Nanobody design against a GyrI-like domain

The target was a GyrI-like small molecule binding domain-containing protein from Bacillota, possibly a single domain of it.

Target sequence: MYFRYHVNYDSPKTGQPVGLFVAVWHLVGKCLTEEETQEYWKNRKYFEEALPIPPFYSDGNTIGAVTWFKNNDKTSKLVNKLEFYFRMLKKYNVSVEVTETDSPGKIIYEDDYQVGVVASDIEK

Starting nanobody (VHH): QVQLVESGGGLVQAGGSLRLSCTASGYSFHLMTLAWYRQAPGKERELVAAIKLLVITDYADSVKGRFTISRDNTKNTVSLQMDSLKPEDTAVYYCNAERSRSLSSPPKQFWGQGTQVTVSS

A model of the two together, with the target as the first chain:
């Protein structure tokens, strides 16, 4: 079982709905106040330390991978730290959803928190 | 399956306060939308308050400013703080959980047994 927080517009790189972290990054420098931007960097630092960084980001994610959270005790505790991201999307009228699946795609990366996936050959 | 257990109902005088609590088990709490509904005798069940994604709340107009929904993901609880209670708030209050949509199945709803709230004049 995997889950993903996402918005209702797609990434041109992956062809999938944009994830929670990237969606709030899109607000930085456009909509966020100075105080909200400072809080953004504090939260970004926390998650950069709390989550492993998948290696496919080292070349800018040219394979178009999408990450999904595993549903376990580590991630259930981690999601309690997402309040800032949901609050910013709500404030700036960006719709956010959570989707679950047992079949997120072809798994090309895995750690204790997440999987990185690409589309199956049938669904490209 | 999701199991929901409500507590905190009772009898209170108008202008008083109550706090309802609901504990969820059987599925991941952080993936559920949680809500309180109420049903007075002879009336349809109505939404009172809902909370999604930690902070996205919705309230019935009749309770705005008086009721506050909150959730505690560490205790797997959702609560309804009810202040400035009126006799028309008298009803059975139900905890509701809606499991998020999946890629393969529609959302499902789960209900608690209900807890009675009675507000006397």
């Amino acid at each position: 079982m995997y889950f993903r927080y996402h918005v209702n517009y797609d990434s041109p790189k992956t062809g999938q709905p944009v994830g929670l972290f990237v969606a709030v990054w899109h607000l930085v420098g456009k909509c966020l106040t100075e105080e909200e931007t400072q809080e953004y960097w504090k939260n970004r630092k926390y998650f950069e330390e709390a989550l492993p960084i998948p290696p496919f980001y080292s070349d800018g994610n040219t394979i178009g991978a999408v990450t999904w959270f595993k549903n376990n005790d580590k991630t259930s505790k981690l999601v309690n730290k997402l309040e800032f991201y949901f609050r910013m999307l709500k404030k700036y009228n960006v719709s956010v959803e959570v989707t679950e699946t047992d079949s997120p795609g072809k798994i090309i990366y895995e750690d204790d928190y997440q999987v990185g996936v690409v589309a199956s050959d049938i669904e490209k | 399956q999701v199991q929901l257990v409500e507590s905190g109902g009772g009898l209170v005088q108008a202008g008083g306060s109550l706090r309802l609590s609901c504990t969820a088990s059987g599925y991941s709490f952080h993936l559920m939308t949680l809500a309180w509904y109420r049903q007075a005798p002879g009336k349809e069940r109505e939404l009172v308050a809902a909370i999604k994604l930690l902070v996205i709340t919705d309230y019935a107009d009749s309770v705005k400013g008086r009721f506050t929904i909150s959730r505690d993901n560490t205790k797997n609880t959702v609560s309804l703080q009810m202040d400035s209670l009126k006799p028309e708030d008298t009803a059975v209050y139900y905890c509701n959980a809606e499991r998020s949509r999946s890629l393969s199945s529609p959302p499902k709803q789960f209900w608690g047994q209900g807890t009675q709230v009675t507000v006397s004049s």

Residues are numbered sequentially along each chain, without an antibody scheme. The target site combined a helical face, including E83, F86 and K90, with neighboring strands carrying F3, Y5 and E97 to T101. The binder's CDR2 lay against the helix, CDR3 ran along the E100 strand, and CDR1 reached both. Every structure and binding outcome here was computationally predicted rather than measured.

Step 1. The change was S28R in CDR1, where the serine hydrogen-bonded to target N71. Binding dropped, per the model, and the starting sequence remained the working design. The arginine lay against target M1 and formed a salt bridge with E100, but the N71 bond was gone. So were the bonds from binder Y27 to target E100 and from the binder V55 backbone to target K90. The new charge pair apparently did not repay those losses.

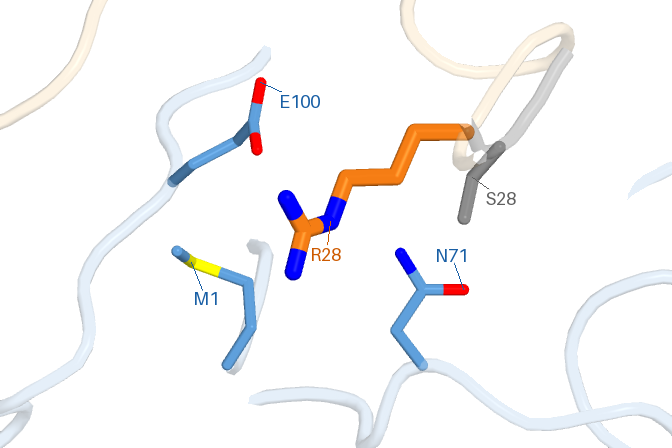
S28R with target M1, N71 and E100, showing the old side chain in gray, the new one in orange and target residues in blue. Each close-up shows one of several predicted models, with close polar atoms joined by dashes; the text counts only contacts that most of the models share.

Step 2. Y27F removed the hydroxyl from a CDR1 tyrosine that rested against target E100 and hydrogen-bonded to it. The predicted effect on binding was favorable, and the change was kept. F27 had no lasting target contact, and binder H30 left target F3, but S104 in CDR3 now hydrogen-bonded to target T101 and the D102 backbone. The benefit may have been indirect, coming from a better-seated CDR3.

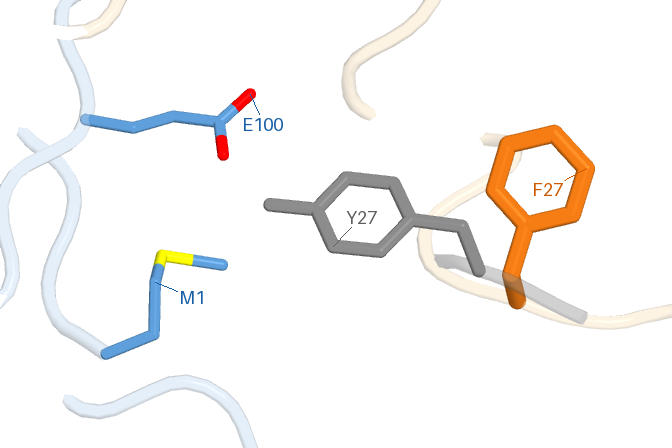
Y27F with target M1 and E100.

Step 3. S100A and R101K were made together in CDR3. The serine had hydrogen-bonded to target E100, while the arginine bonded to target T99 and paired backbone to backbone with E100. Predicted binding improved on the working design, and both changes were carried forward. A100 nestled against target V98 and E100, and K101 kept only the backbone pairing. A methyl group may have suited the spot beside V98, though neither change was tested alone.

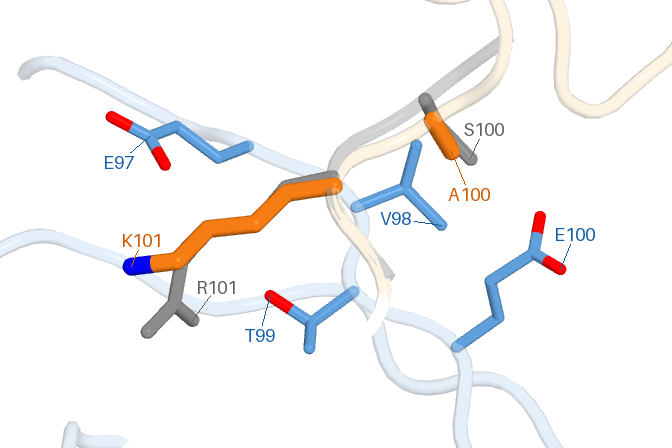
S100A and R101K with target E97, V98, T99 and E100.

Step 4. R99T replaced a CDR3 arginine that lay against target E100 and formed a salt bridge with it. My read was a probable loss in predicted affinity, and the working design stayed as it was. The short, neutral threonine hardly reached E100, and binder S104 lost its hold on target T101 and D102. This acidic patch seemed to need a positive partner to keep the loop in place.

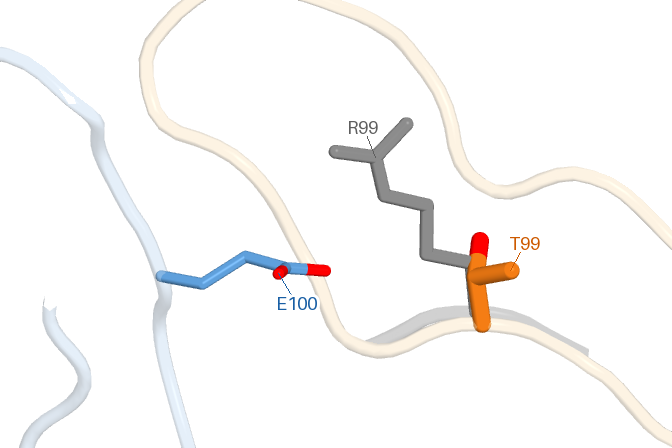
R99T with target E100.

Step 5. L103N and S104R changed adjacent CDR3 residues. The leucine had rested on target T99 and T101, its backbone paired with E100, and the serine had bonded to target T101 and the D102 backbone. The entry was a large predicted regression, and the pair was dropped. N103 only grazed the strand, losing the backbone pairing, and R104 found no stable partner. Detachment of this segment likely explained the loss, but the blame could not be divided.

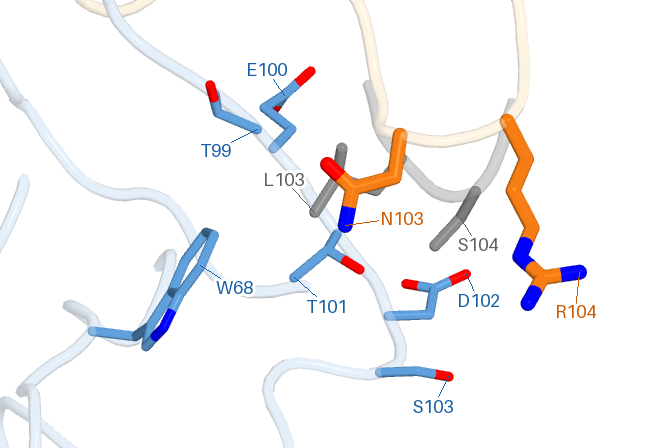
L103N and S104R with target W68, T99, E100, T101 and D102.

Step 6. R99T was paired with S105R, also in CDR3. R99 held its salt bridge to target E100, whereas S105 had no regular contact. With both changes made, binding was predicted to be better, and this became the working design. T99 stayed off the target, but R105 formed salt bridges with both target E100 and D102. Since R99T alone had hurt on the same background, the gain pointed to S105R, which probably put the positive charge where it could serve both carboxylates.

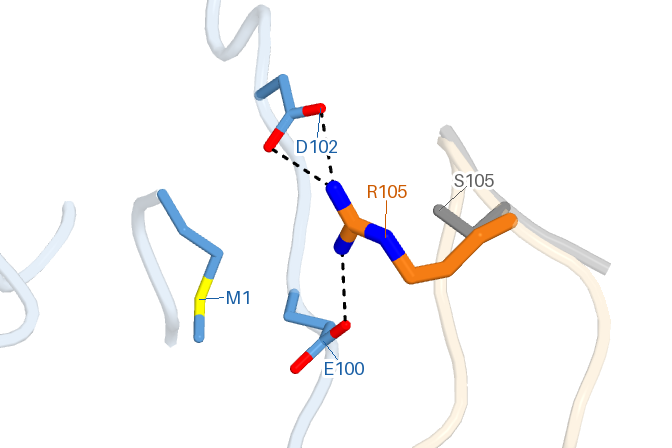
S105R with target M1, E100 and D102.

Step 7. F27Y in CDR1 was tried with S104D in CDR3. F27 had been clear of the target, and S104 bonded to target T101 and the D102 backbone. Binding held steady, per the model, and neither change was kept. The restored tyrosine leaned on target N71 without regaining its E100 bond, and binder L103 reached target W68. D104 preserved the serine's hydrogen bonds and added packing on target T101, but brought negative charge near D102. These effects may have canceled.

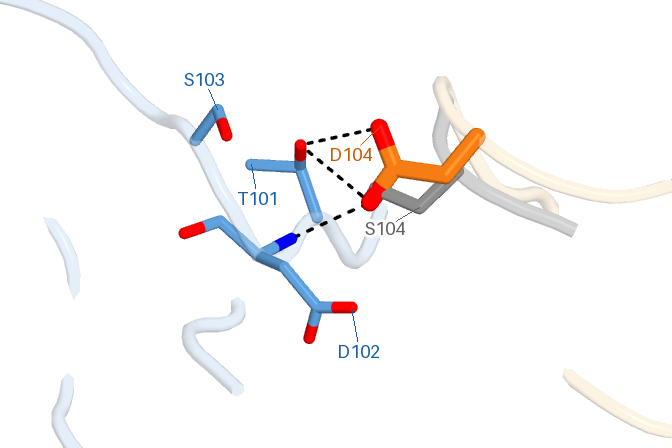
S104D with target T101, D102 and S103.

Step 8. D58N in CDR2 accompanied S104D. D58 had no persistent target contact, and S104 had its bonds to target T101 and D102. The predicted effect was neutral, leaving the working design in place. N58 also stayed off the target, which could explain why removing its charge seemed to matter little. D104 kept the hydrogen bonds, this time close to the like charges of both target E100 and D102.

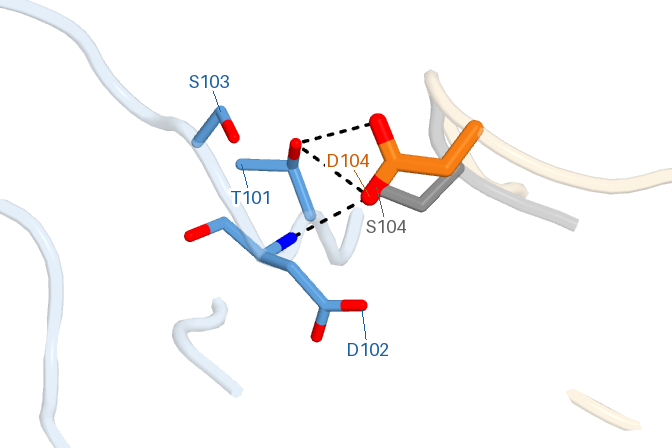
S104D with target T101, D102 and S103.

Step 9. S104D was combined with K108G, farther along CDR3. The serine was bonded to target T101 and D102, while the lysine lay outside the interface. The computed binding call was essentially unchanged, and the pair was not adopted. G108 made no lasting contact, and D104 again held its hydrogen bonds beside the charge of target D102. The lysine apparently contributed little.

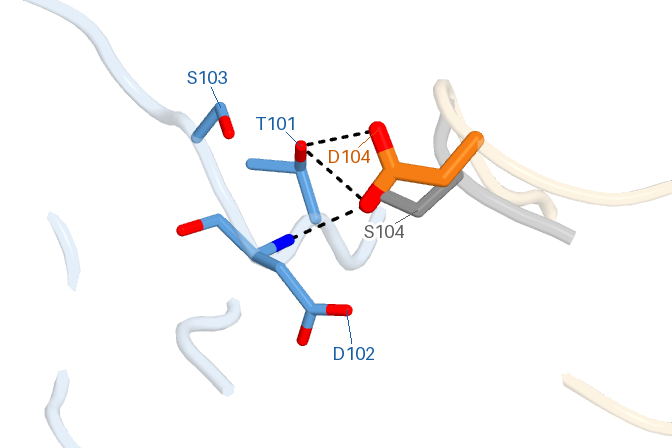
S104D with target T101, D102 and S103.

Step 10. K52G in CDR2 was made with S104F. The lysine had only brushed target V96, and the serine hydrogen-bonded to target T101 and D102. I read the prediction as a large loss in affinity, and both changes were discarded. The model could not place the binder reliably, so there were no contacts to interpret. Glycine might have loosened CDR2, or the nonpolar ring might have fitted poorly at a polar spot.

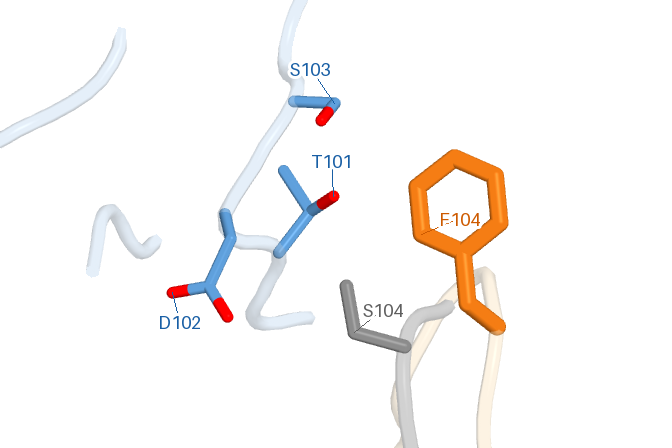
S104F with target T101, D102 and S103.

Step 11. H30N in CDR1 was paired with S104H. H30 had hydrogen-bonded to target N71 and rested on S76 and V79, while S104 held target T101 and D102. This entry fell far below the working design in predicted binding and was set aside. H104 retained the serine's hydrogen bonds, but N30 scarcely met the helix and lost the N71 bond. Binder S28 also let go of target N71, and binder L53 left target E97. The contacts suggested that losing the ring at 30 was the greater problem, though it was not isolated.

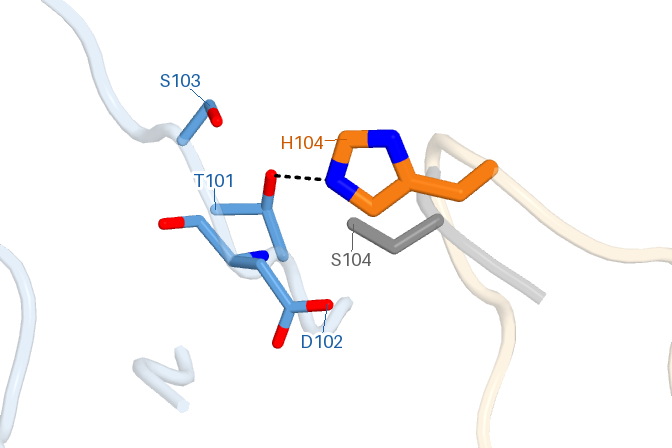
S104H with target T101, D102 and S103.

Step 12. S104D was made alone, replacing the serine bonded to target T101 and the D102 backbone. Binding was expected to be comparable, so serine stayed. The aspartate kept both bonds and pressed against target T101, perhaps offsetting repulsion from D102. This implied that its companion changes in steps 7 to 9 had also been close to neutral.

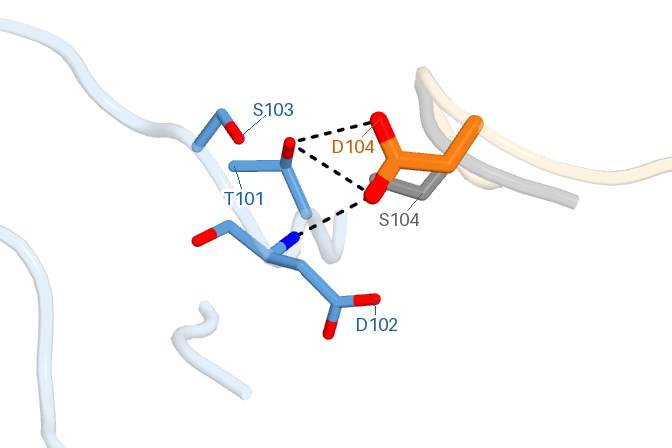
S104D with target T101, D102 and S103.

Step 13. I56F in CDR2 was tried with L103K in CDR3. I56 had rested on target K90, and L103 on target T99 and T101, with its backbone paired to E100. Modelled binding dropped, and neither change was retained. F56 spread across target F86, K90 and V96, while K103 kept the leucine's contacts and added target W68. However, binder V55 left target R87, and binder T57 lost its hydrogen bond to target K90. The larger ring may have displaced CDR2, or the lysine's charge may have been unwelcome near W68.

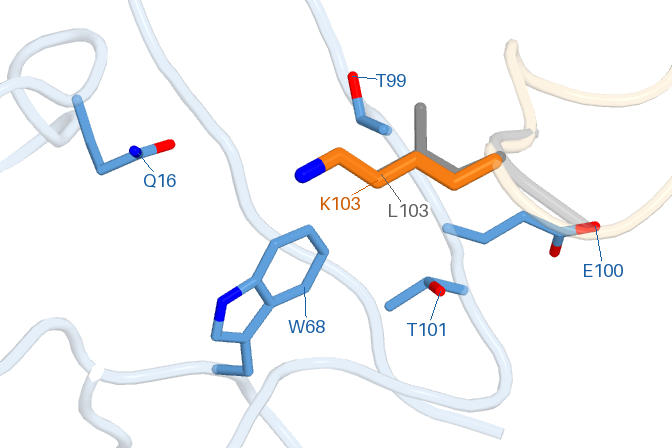
L103K with target Q16, W68, T99, E100 and T101.

Step 14. L31P in CDR1 was combined with L103Y. L31 had covered target M1 and F3, and L103 lay along target T99 to T101. The predicted effect was strongly detrimental, and the working design stood. Y103 maintained the strand contacts and reached target W68, but P31 touched target E100 in place of M1 and F3. Binder S28 and H30 both lost their bonds to target N71, and binder V55 left target R87. Proline, with its constrained backbone, plausibly reshaped CDR1, although the tyrosine could not be cleared.

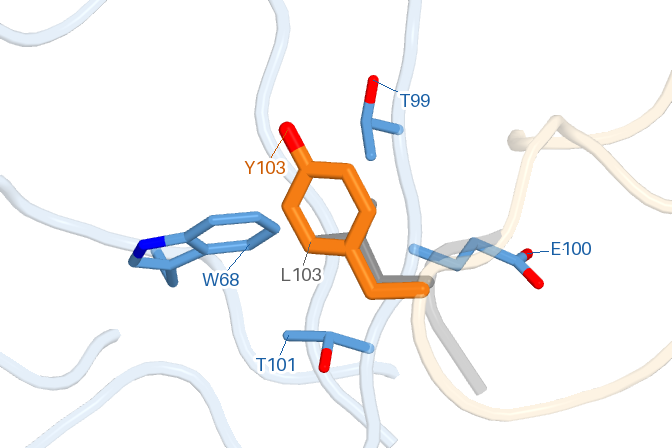
L103Y with target W68, T99, E100 and T101.

Step 15. L31V in CDR1 was made with T57H in CDR2. The leucine had sat against target M1 and F3, and the threonine hydrogen-bonded to target K90. Predicted binding was much weaker, and the pair was not kept. The shorter V31 touched target F3 and V98 but no longer M1. H57 made only a glancing contact with target K90, and binder I56 slipped off it too. Losing M1 and the hold on K90 may both have counted.

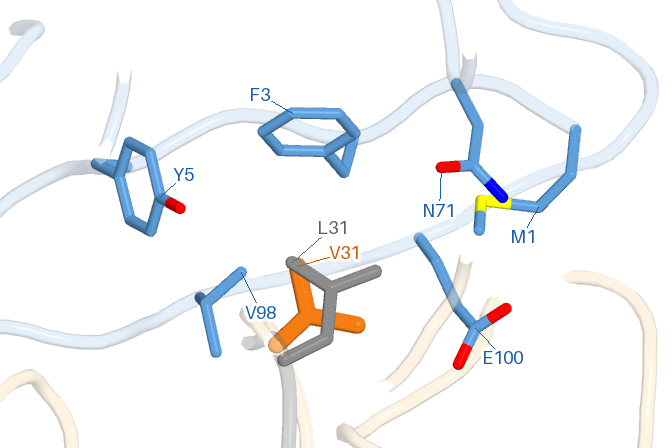
L31V with target M1, F3, Y5, N71, V98 and E100.

The best design was the one from step 6, carrying Y27F, R99T, S100A, R101K and S105R. Its modelled interface was confident, and its predicted binding was far better than at the start.

Final sequence: QVQLVESGGGLVQAGGSLRLSCTASGFSFHLMTLAWYRQAPGKERELVAAIKLLVITDYADSVKGRFTISRDNTKNTVSLQMDSLKPEDTAVYYCNAETAKSLSRPPKQFWGQGTQVTVSS

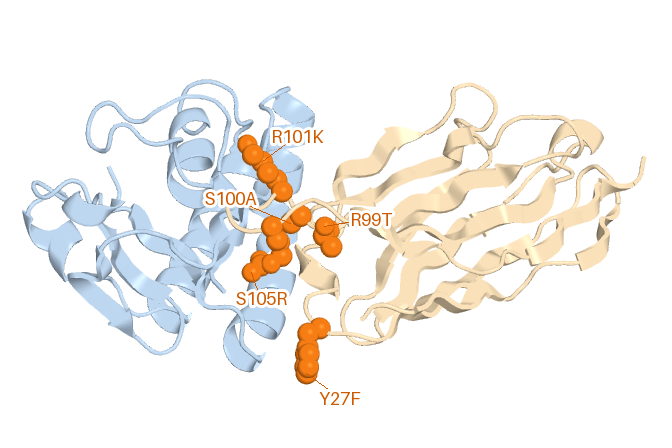
The whole final complex, with the target pale blue, the binder pale orange and side chains that differ from the start as orange spheres.

On the target's E100 strand, the predictions favored backbone pairing through binder K101 and L103, with leucine covering target T99 and T101. They favored an arginine at binder 105, within reach of target E100 and D102, and a small hydrogen-bonding residue at 104, where serine and aspartate did equally well.

Around target F86, the favored designs kept the aliphatic run of binder L53, L54, V55 and I56, flanked by hydrogen bonds from binder T57 to target K90 and from framework N73 to target N80. Positions 53 to 55 and 73 were never varied, so their importance was inferred from contacts alone. In CDR1, the predictions favored small, polar S28 at target N71, the H30 ring against the helix, and hydrophobic L31 over target M1 and F3.

They argued against removing R99 without supplying another positive partner for target E100, and against gaining new contacts at the cost of the bonds to target N71 or K90. Replacements at binder 30, 31, 52, 56, 57 and 103 also fared poorly, although each was tested only as part of a pair.